# Editing a minibinder against a ribonuclease P protein

Our target was the ribonuclease P protein component from Bacteroidales.

Target sequence: MPEKENQYTLCKEERLYAEKRIEALFAGGSSFIAYPLRVVYITRECNLEDGLPTVSILTSVSKKRFKRAVKRNRVKRLIREAYRLNKNEFIEFAAQSGKSFDIAFLYLKSELPTYSEIEKAVLKTINTLNGKNQLESKSENNS

Starting binder, a 77-residue minibinder: FDRFVDFILEMMRENGGFSEEVYGYIMRLIDYAQYLERLADEEGDKREAARLMRLAYEKLRIALRRLLQSIEERANQ

In silico complex, binder last:
Amino acid sequence: MPEKENQYTLCKEERLYAEKRIEALFAGGSSFIAYPLRVVYITRECNLEDGLPTVSILTSVSKKRFKRAVKRNRVKRLIREAYRLNKNEFIEFAAQSGKSFDIAFLYLKSELPTYSEIEKAVLKTINTLNGKNQLESKSENNS
Amino acid sequence: FDRFVDFILEMMRENGGFSEEVYGYIMRLIDYAQYLERLADEEGDKREAARLMRLAYEKLRIALRRLLQSIEERANQ
């Protein structure tokens, strides 16, 4: 078991560090729509000698969408489940790019989604990130 | 809190024509403020909840300031 992965689990001290990552994500990230989700993401270069690129997510459903916590939590659970079932594609993408990703999924509807609707949005997120990374790799071409 | 969010969103709708960069930035700040509000609502420690709410309001104030700046810039063209 690599000792470094235990250091990436949350402890009291890393709670403050995670807040700075979340602030950087929203303040400096890029966004796009994978309806019914708005996706905000940021990349970090991965030059740690013994660290692999990681993908970290957060989910957010505002009171504007649902006043009742039960509905908000249901939507968050659906998003997390869709991500969890498809996360290997995200992790492989990060590994191939040599970059770690922080991703926020923000729910845009005021009605409960189906799981299929959410899964399609999560998969569109993967495809969109793939396209953006490919464009960034080629943006230095003399065209 | 929600009324402040509504105020900013309504002003954005009424004053359309923002660049994608400006619109995106303001929306991300609102998103972050709403996320922080959710963290505060779930926080059991009252001092930490208050800190998170102050931070959420700070992000809304920044969003509003940037929104007003954009409106003023367009009015001066």

Every structure and every effect on binding here was computed by a model, and none was measured.

## Design 1: Gln34→Glu/Arg51→Glu

We began with two edits to the starting binder, our first incumbent. Its Gln34 rested against target Ser62, and its Arg51 formed a salt bridge with target Glu19. The flag on this pair was a large predicted loss of affinity.

The model could no longer place the binder reliably. Reversing the charge at binder position 51 plausibly turned attraction to Glu19 into repulsion, though the other edit may have contributed.

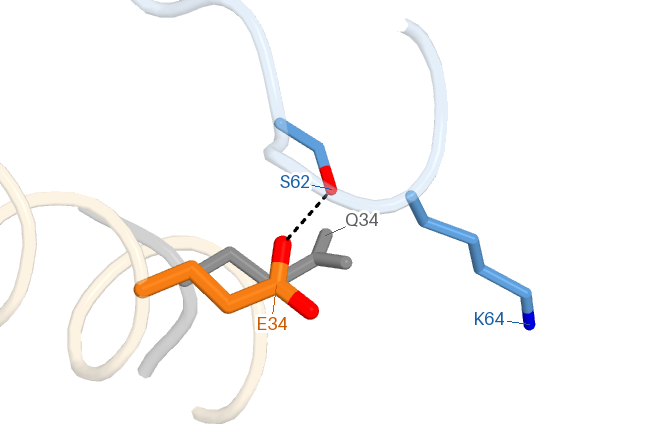
Gln34→Glu near target Ser62 and Lys64, with the old side chain gray, the new one orange and target residues blue. The close-ups each come from a single predicted structure, whose polar contacts are dashed; a bond that most other predictions lack is treated as absent in the text.

## Design 2: Val5→Tyr/Leu55→Phe

Next came the edges, where binder Val5 grazed target Lys64 and binder Leu55 grazed target Glu19. With Val5→Tyr/Leu55→Phe, predicted binding weakened sharply.

Tyr5 still only brushed Lys64, and Phe55 found no lasting partner. Elsewhere, binder Asp41 actually gained a salt bridge to target Lys63, so the contacts did not explain the drop.

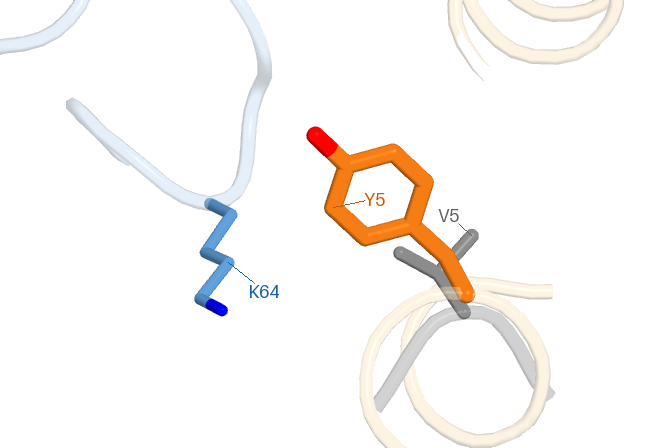
Val5→Tyr beside target Lys64.

## Design 3: Gln34→Leu/Tyr35→Asn

Now to the binder's second helix, where Gln34 met target Ser62 and Tyr35 lay against target Ile22 and Leu58. Here was the takeaway for Gln34→Leu/Tyr35→Asn: computed binding deteriorated badly.

No trustworthy arrangement emerged. A small, polar asparagine probably covered those greasy target residues poorly, while leucine offered the serine no polar partner.

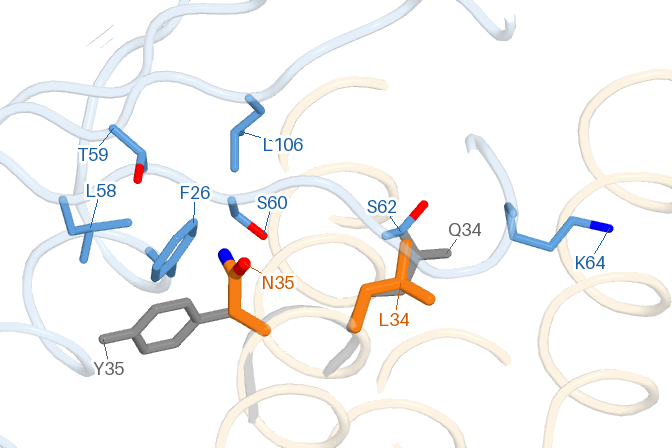
Gln34→Leu/Tyr35→Asn laid onto the incumbent's pose, near target Phe26, Leu58, Ser60 and Ser62.

## Design 4: Arg28→Glu/Arg51→Ile

Binder Arg28 hydrogen-bonded to the backbone of target Phe26 and Ala27, and leaned on Phe26, Gly29 and Val40. Binder Arg51 paired with target Glu19. Arg28→Glu/Arg51→Ile gave what was likely a far poorer binder than the incumbent.

The docking became uncertain. Glutamate cannot donate hydrogen bonds to backbone carbonyls as arginine can, and isoleucine cannot form a salt bridge, so either loss could have mattered.

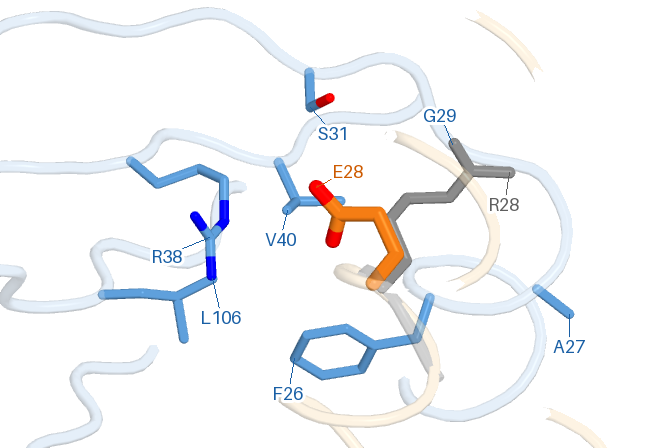
Arg28→Glu superimposed on the incumbent's pose, near target Phe26, Ala27, Gly29 and Val40.

## Design 5: Arg28→Met/Tyr35→Phe

These edits replaced binder Arg28, on the target backbone around Phe26, and binder Tyr35, on target Ile22 and Leu58. Think of the pair as a major downgrade to predicted binding.

The model settled on no convincing complex. Both edits kept hydrophobic bulk while removing a polar tip, which suggested that bulk alone was insufficient at one or both sites.

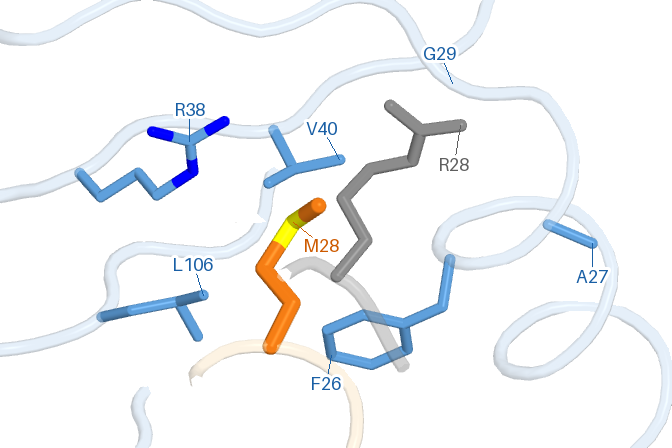
Arg28→Met with target Phe26, Ala27, Gly29 and Val40.

## Design 6: Glu37→His/Leu55→Phe

Binder Glu37 formed a salt bridge with target Lys63, while binder Leu55 just reached target Glu19. Relative to the incumbent, Glu37→His/Leu55→Phe greatly weakened the modelled association.

His37 touched Lys63 without pairing charges, and Phe55 remained peripheral. Losing the bridge may have hurt, although binder Asp41 picked one up with the same lysine. Notice also that Phe55 had now appeared in two designs that fell.

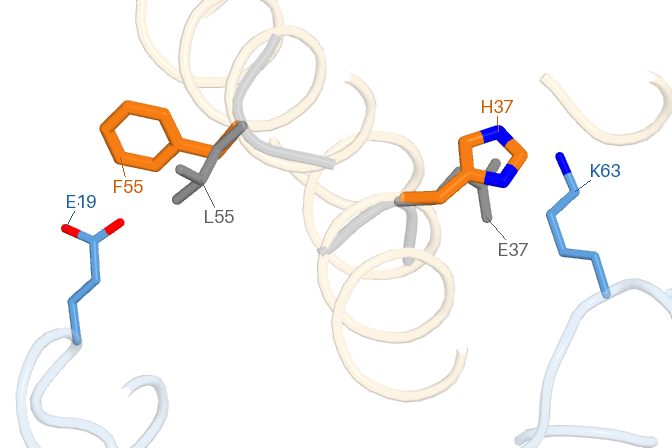
Glu37→His/Leu55→Phe with target Lys63 and Glu19.

## Design 7: Asp2→Gln/Tyr32→Met

Binder Asp2 only skimmed target Lys63, whereas binder Tyr32 sat across target Ile22, Glu23 and Phe26. We flagged Asp2→Gln/Tyr32→Met for a steep predicted loss of affinity.

The binder's position was left unresolved. Tyr32 was the likelier cause, since a flexible methionine would not reproduce a broad, flat ring against that target helix.

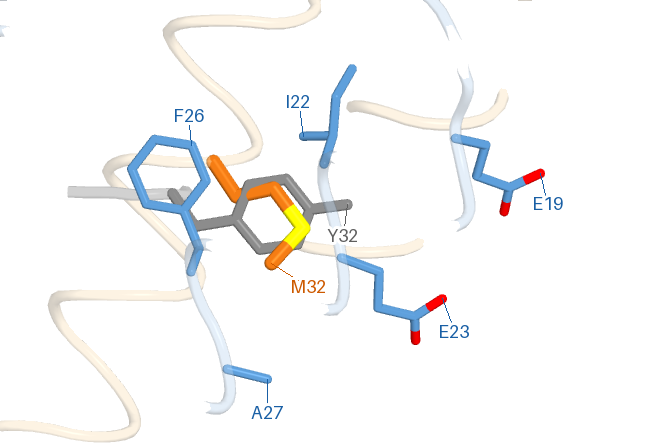
Tyr32→Met with target Ile22, Glu23 and Phe26.

## Design 8: Asp31→Glu/Arg51→Tyr

Binder Asp31 nestled against target Phe26 and Leu106 and formed a salt bridge with target Arg38. Binder Arg51 bridged to target Glu19. With Asp31→Glu/Arg51→Tyr, binding was predicted to weaken greatly.

Again there was no dependable placement. Glutamate kept the charge but may have been too long for the site, and tyrosine gave up the positive charge facing Glu19.

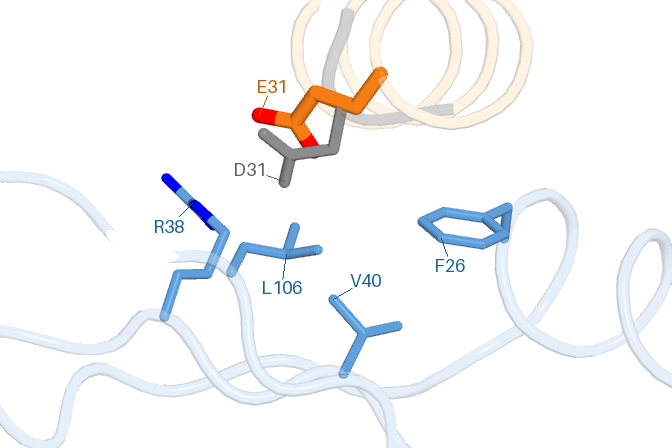
Asp31→Glu among target Phe26, Arg38, Val40 and Leu106.

## Design 9: Met27→Glu/Asp41→Thr

Binder Met27 made only glancing contact with target Arg38, and binder Asp41 had no consistent partner. The takeaway for Met27→Glu/Asp41→Thr was a severe deterioration in computed binding.

The complex could not be modelled with confidence. You might have expected an acid near an arginine to help, and the sparse original contacts left this result unexplained.

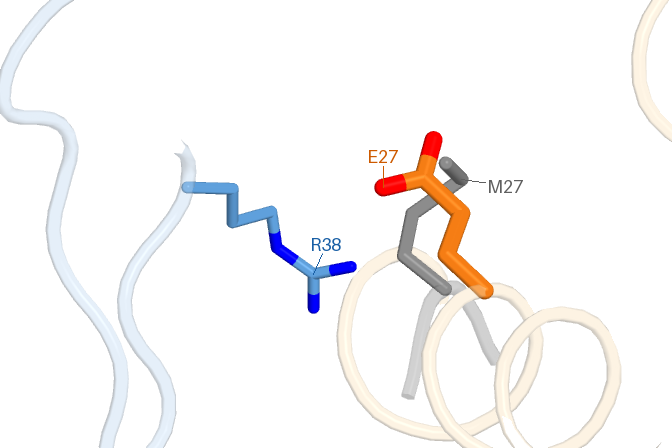
Met27→Glu beside target Arg38.

## Design 10: Asp31→Thr/Tyr32→Ala

These binder neighbors both touched target Phe26. Asp31 also met target Arg38 and Leu106, and Tyr32 covered target Ile22 and Glu23. Asp31→Thr/Tyr32→Ala was predicted to make a much poorer binder than the incumbent.

No clear binding mode remained. Removing a charge and a ring together probably stripped too much from the center of the interface.

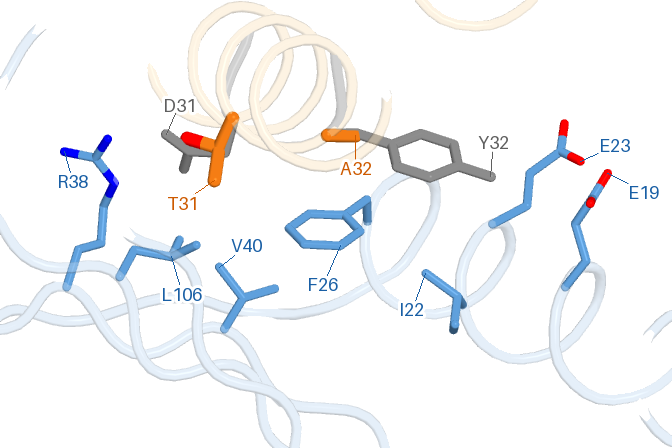
Asp31→Thr/Tyr32→Ala laid onto the incumbent's pose, near target Ile22, Glu23, Phe26, Arg38 and Leu106.

## Design 11: Gly24→Asp/Leu29→Met

Gly24 and Leu29, both in the binder's second helix, had no sustained contact with the target. Think of Gly24→Asp/Leu29→Met as an upgrade to predicted binding. This design became the incumbent, and both edits were carried forward.

Asp24 hydrogen-bonded to target Ser31, including its backbone, and Met29 settled against target Ala27. Binder Tyr32 also gained a hydrogen bond to target Glu23. The pair seemed to widen the interface while preserving its center, though we could not divide the credit.

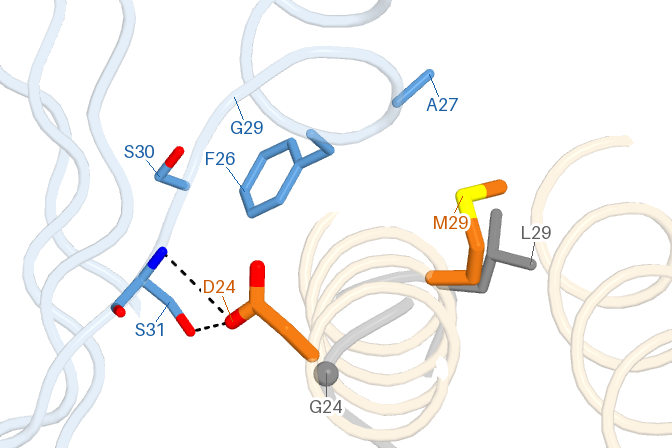
Gly24→Asp/Leu29→Met with target Phe26, Ala27, Ser30 and Ser31.

## Design 12: Arg28→Ile/Asp31→Gln

In the new incumbent, binder Arg28 hydrogen-bonded to the backbone of target Phe26, Ala27 and Gly29, and binder Asp31 paired with target Arg38. Against that incumbent, Arg28→Ile/Asp31→Gln weakened the predicted association considerably.

Ile28 lay on target Phe26, Arg38 and Val40 but made no backbone hydrogen bonds. Gln31 reduced the salt bridge to a hydrogen bond, and binder Asp24 lost a bond to target Ser31. Packing apparently could not make up for those polar contacts.

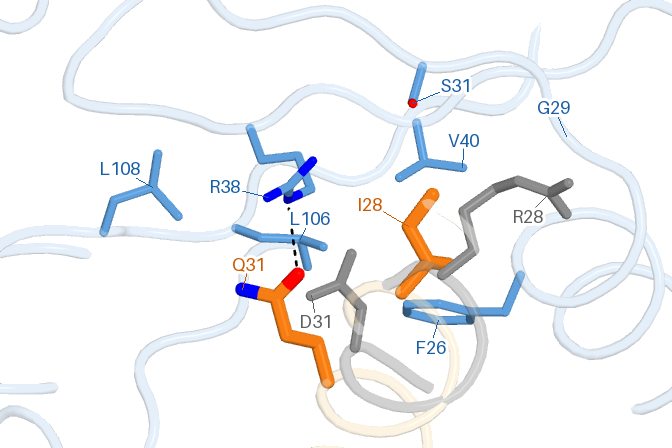
Arg28→Ile/Asp31→Gln among target Phe26, Gly29, Arg38, Val40 and Leu106.

## Design 13: Asp24→Asn/Tyr25→Met

Binder Asp24 held target Ser31 through hydrogen bonds, and binder Tyr25 lightly touched target Ala27. The flag on Asp24→Asn/Tyr25→Met was a large computed loss of affinity.

Neither new residue kept a stable contact, and binder Arg28 slipped off target Ser30 and Val40. Asparagine is about the size of aspartate but a weaker hydrogen-bond acceptor, so the charge may have mattered, as might the lost ring.

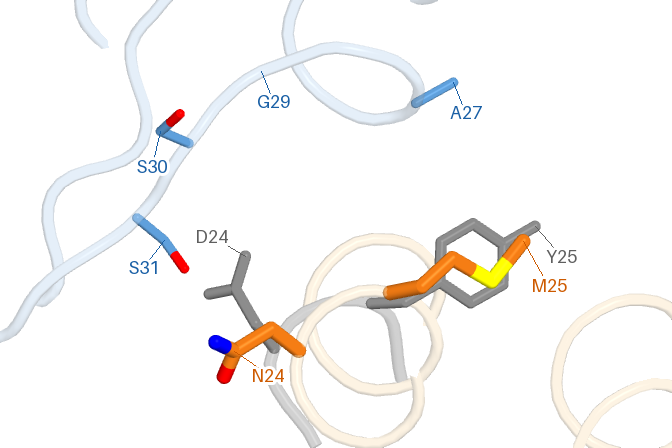
Asp24→Asn/Tyr25→Met near target Ala27, Ser30 and Ser31.

## Design 14: Arg28→Glu/Tyr32→Leu

Binder Arg28 gripped the target backbone around Ala27, while binder Tyr32 covered target Ile22 and Phe26 and hydrogen-bonded to Glu23. With Arg28→Glu/Tyr32→Leu, modelled binding fell a long way.

The model found no secure docking. Neither replacement could donate the original hydrogen bonds, which probably loosened the hold on this target helix at two points.

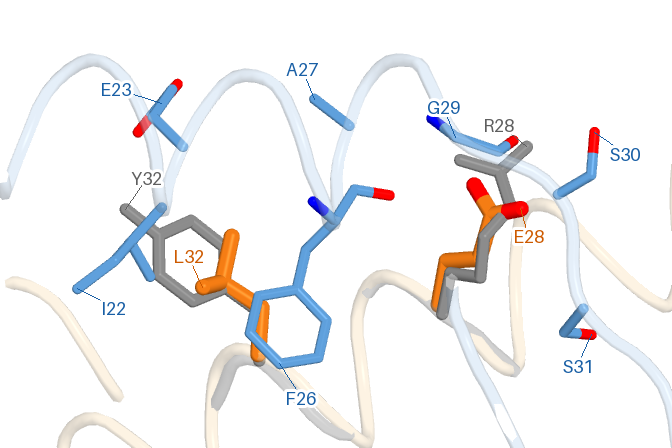
Arg28→Glu/Tyr32→Leu superimposed on the incumbent's pose, near target Ile22, Glu23, Phe26 and Ala27.

## Design 15: Asp31→Gln/Glu42→Asp

Here we had two binder acids in salt bridges, Asp31 with target Arg38 and Glu42 with target Lys76. The takeaway for Asp31→Gln/Glu42→Asp was that predicted binding deteriorated heavily.

Gln31 retained only its contact with target Leu106, and Asp42 had no regular partner. One edit removed a charge and the other likely left its charge out of reach, so both bridges disappeared.

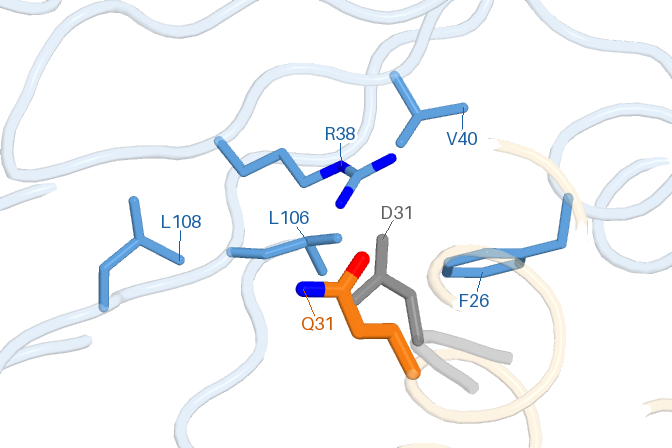
Asp31→Gln among target Phe26, Arg38, Val40 and Leu106.

## Design 16: Arg28→Ala/Tyr35→His

Binder Arg28 spanned target Phe26, Gly29, Ser30 and Val40, and binder Tyr35 rested on target Ile22, Phe26 and Leu58. Arg28→Ala/Tyr35→His yielded a binder expected to be far weaker than the incumbent.

Its placement was unreliable. Alanine removed nearly all of the arginine's reach, and histidine's smaller, more polar ring probably suited the hydrophobic patch less well.

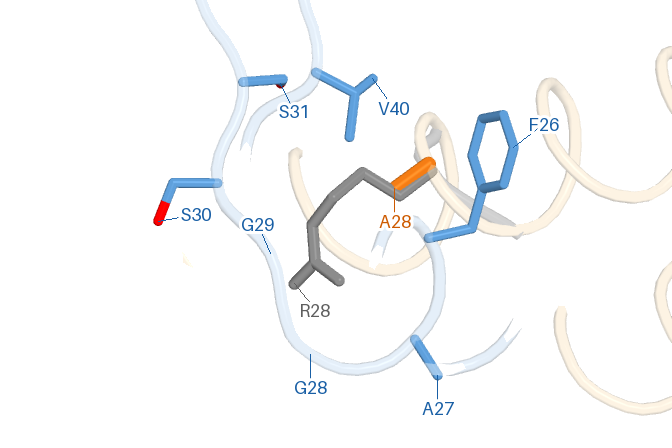
Arg28→Ala laid onto the incumbent's pose, near target Phe26, Ala27, Gly29, Ser30 and Val40.

## Design 17: Asp24→Ser/Arg28→Ile

Both binder residues hydrogen-bonded to the target backbone, Asp24 at Ser31 and Arg28 at Phe26, Ala27 and Gly29. Think of Asp24→Ser/Arg28→Ile as a substantial downgrade to computed binding.

Ser24 merely brushed target Ser31 and Arg38, while Ile28 again lay on target Phe26, Arg38 and Val40. Both sets of hydrogen bonds were gone, which was the likely cost.

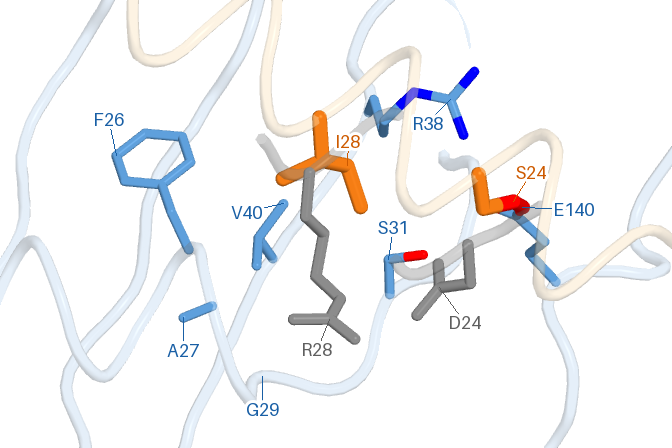
Asp24→Ser/Arg28→Ile near target Phe26, Ser31, Arg38 and Val40.

## Design 18: Ala33→Gly/Arg38→Glu

Binder Ala33 had no persistent target contact. The binder's own Arg38 lay against target Val61 and Ser62, close to the positive charges of target Lys63 and Arg72. Relative to the incumbent, Ala33→Gly/Arg38→Glu strengthened the predicted association, and both edits were kept.

Glu38 hydrogen-bonded to target Ser60 and the backbone of Val61, and formed a salt bridge with target Lys76. Gly33 remained out of contact. Trading repulsion for attraction was the likely explanation, although no design separated the two edits.

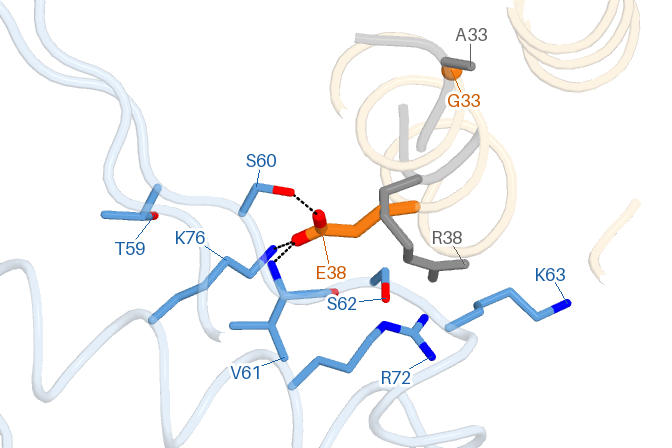
Arg38→Glu/Ala33→Gly with target Ser60, Val61, Lys63, Arg72 and Lys76.

## What the predictions favor

Design 18 was the best overall, carrying Gly24→Asp/Leu29→Met/Ala33→Gly/Arg38→Glu. It had a confidently modelled interface and was predicted to bind far better than the starting binder.

Final sequence: FDRFVDFILEMMRENGGFSEEVYDYIMRMIDYGQYLEELADEEGDKREAARLMRLAYEKLRIALRRLLQSIEERANQ

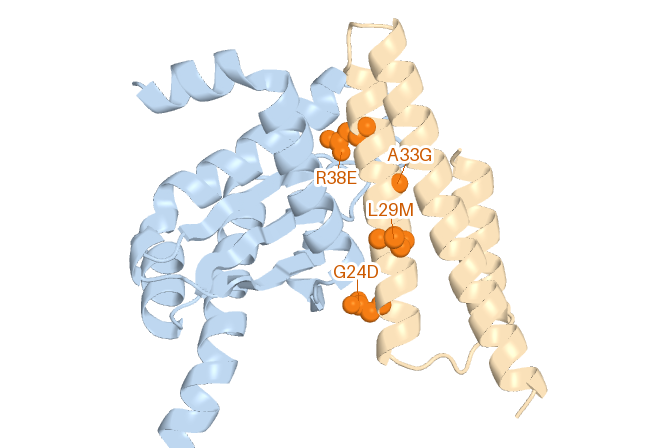
The whole final complex, with the target pale blue, the binder pale orange and side chains that differ from the start as orange spheres.

So what did this target want? Edits always came in pairs, so the preferences at single positions are inferences. The predictions favored a second helix built around target Phe26. Binder Arg28 supplied hydrogen bonds to the target backbone, Asp31 offered a short acid to target Arg38, and Tyr32 and Tyr35 covered the patch of target Ile22, Phe26 and Leu58. Every design that replaced one of these four fared much worse, even with similar side chains.

Around that center, the predictions favored an acid at binder position 24, facing target Ser31 and Arg38, and methionine at 29 against target Ala27. They also favored matching charges. Binder Glu38, Asp41 and Glu42 faced the basic cluster of target Lys63, Arg72 and Lys76, and binder Asp6 met target Lys64. In the third helix, binder Arg51 and Lys59 answered target Glu19 and Glu23.

The things to avoid, on these predictions, were a positive charge facing that basic cluster, neutralized or shortened salt-bridge partners, aromatic bulk added at the edges, and hydrophobic side chains in place of the hydrogen bonds to the target backbone.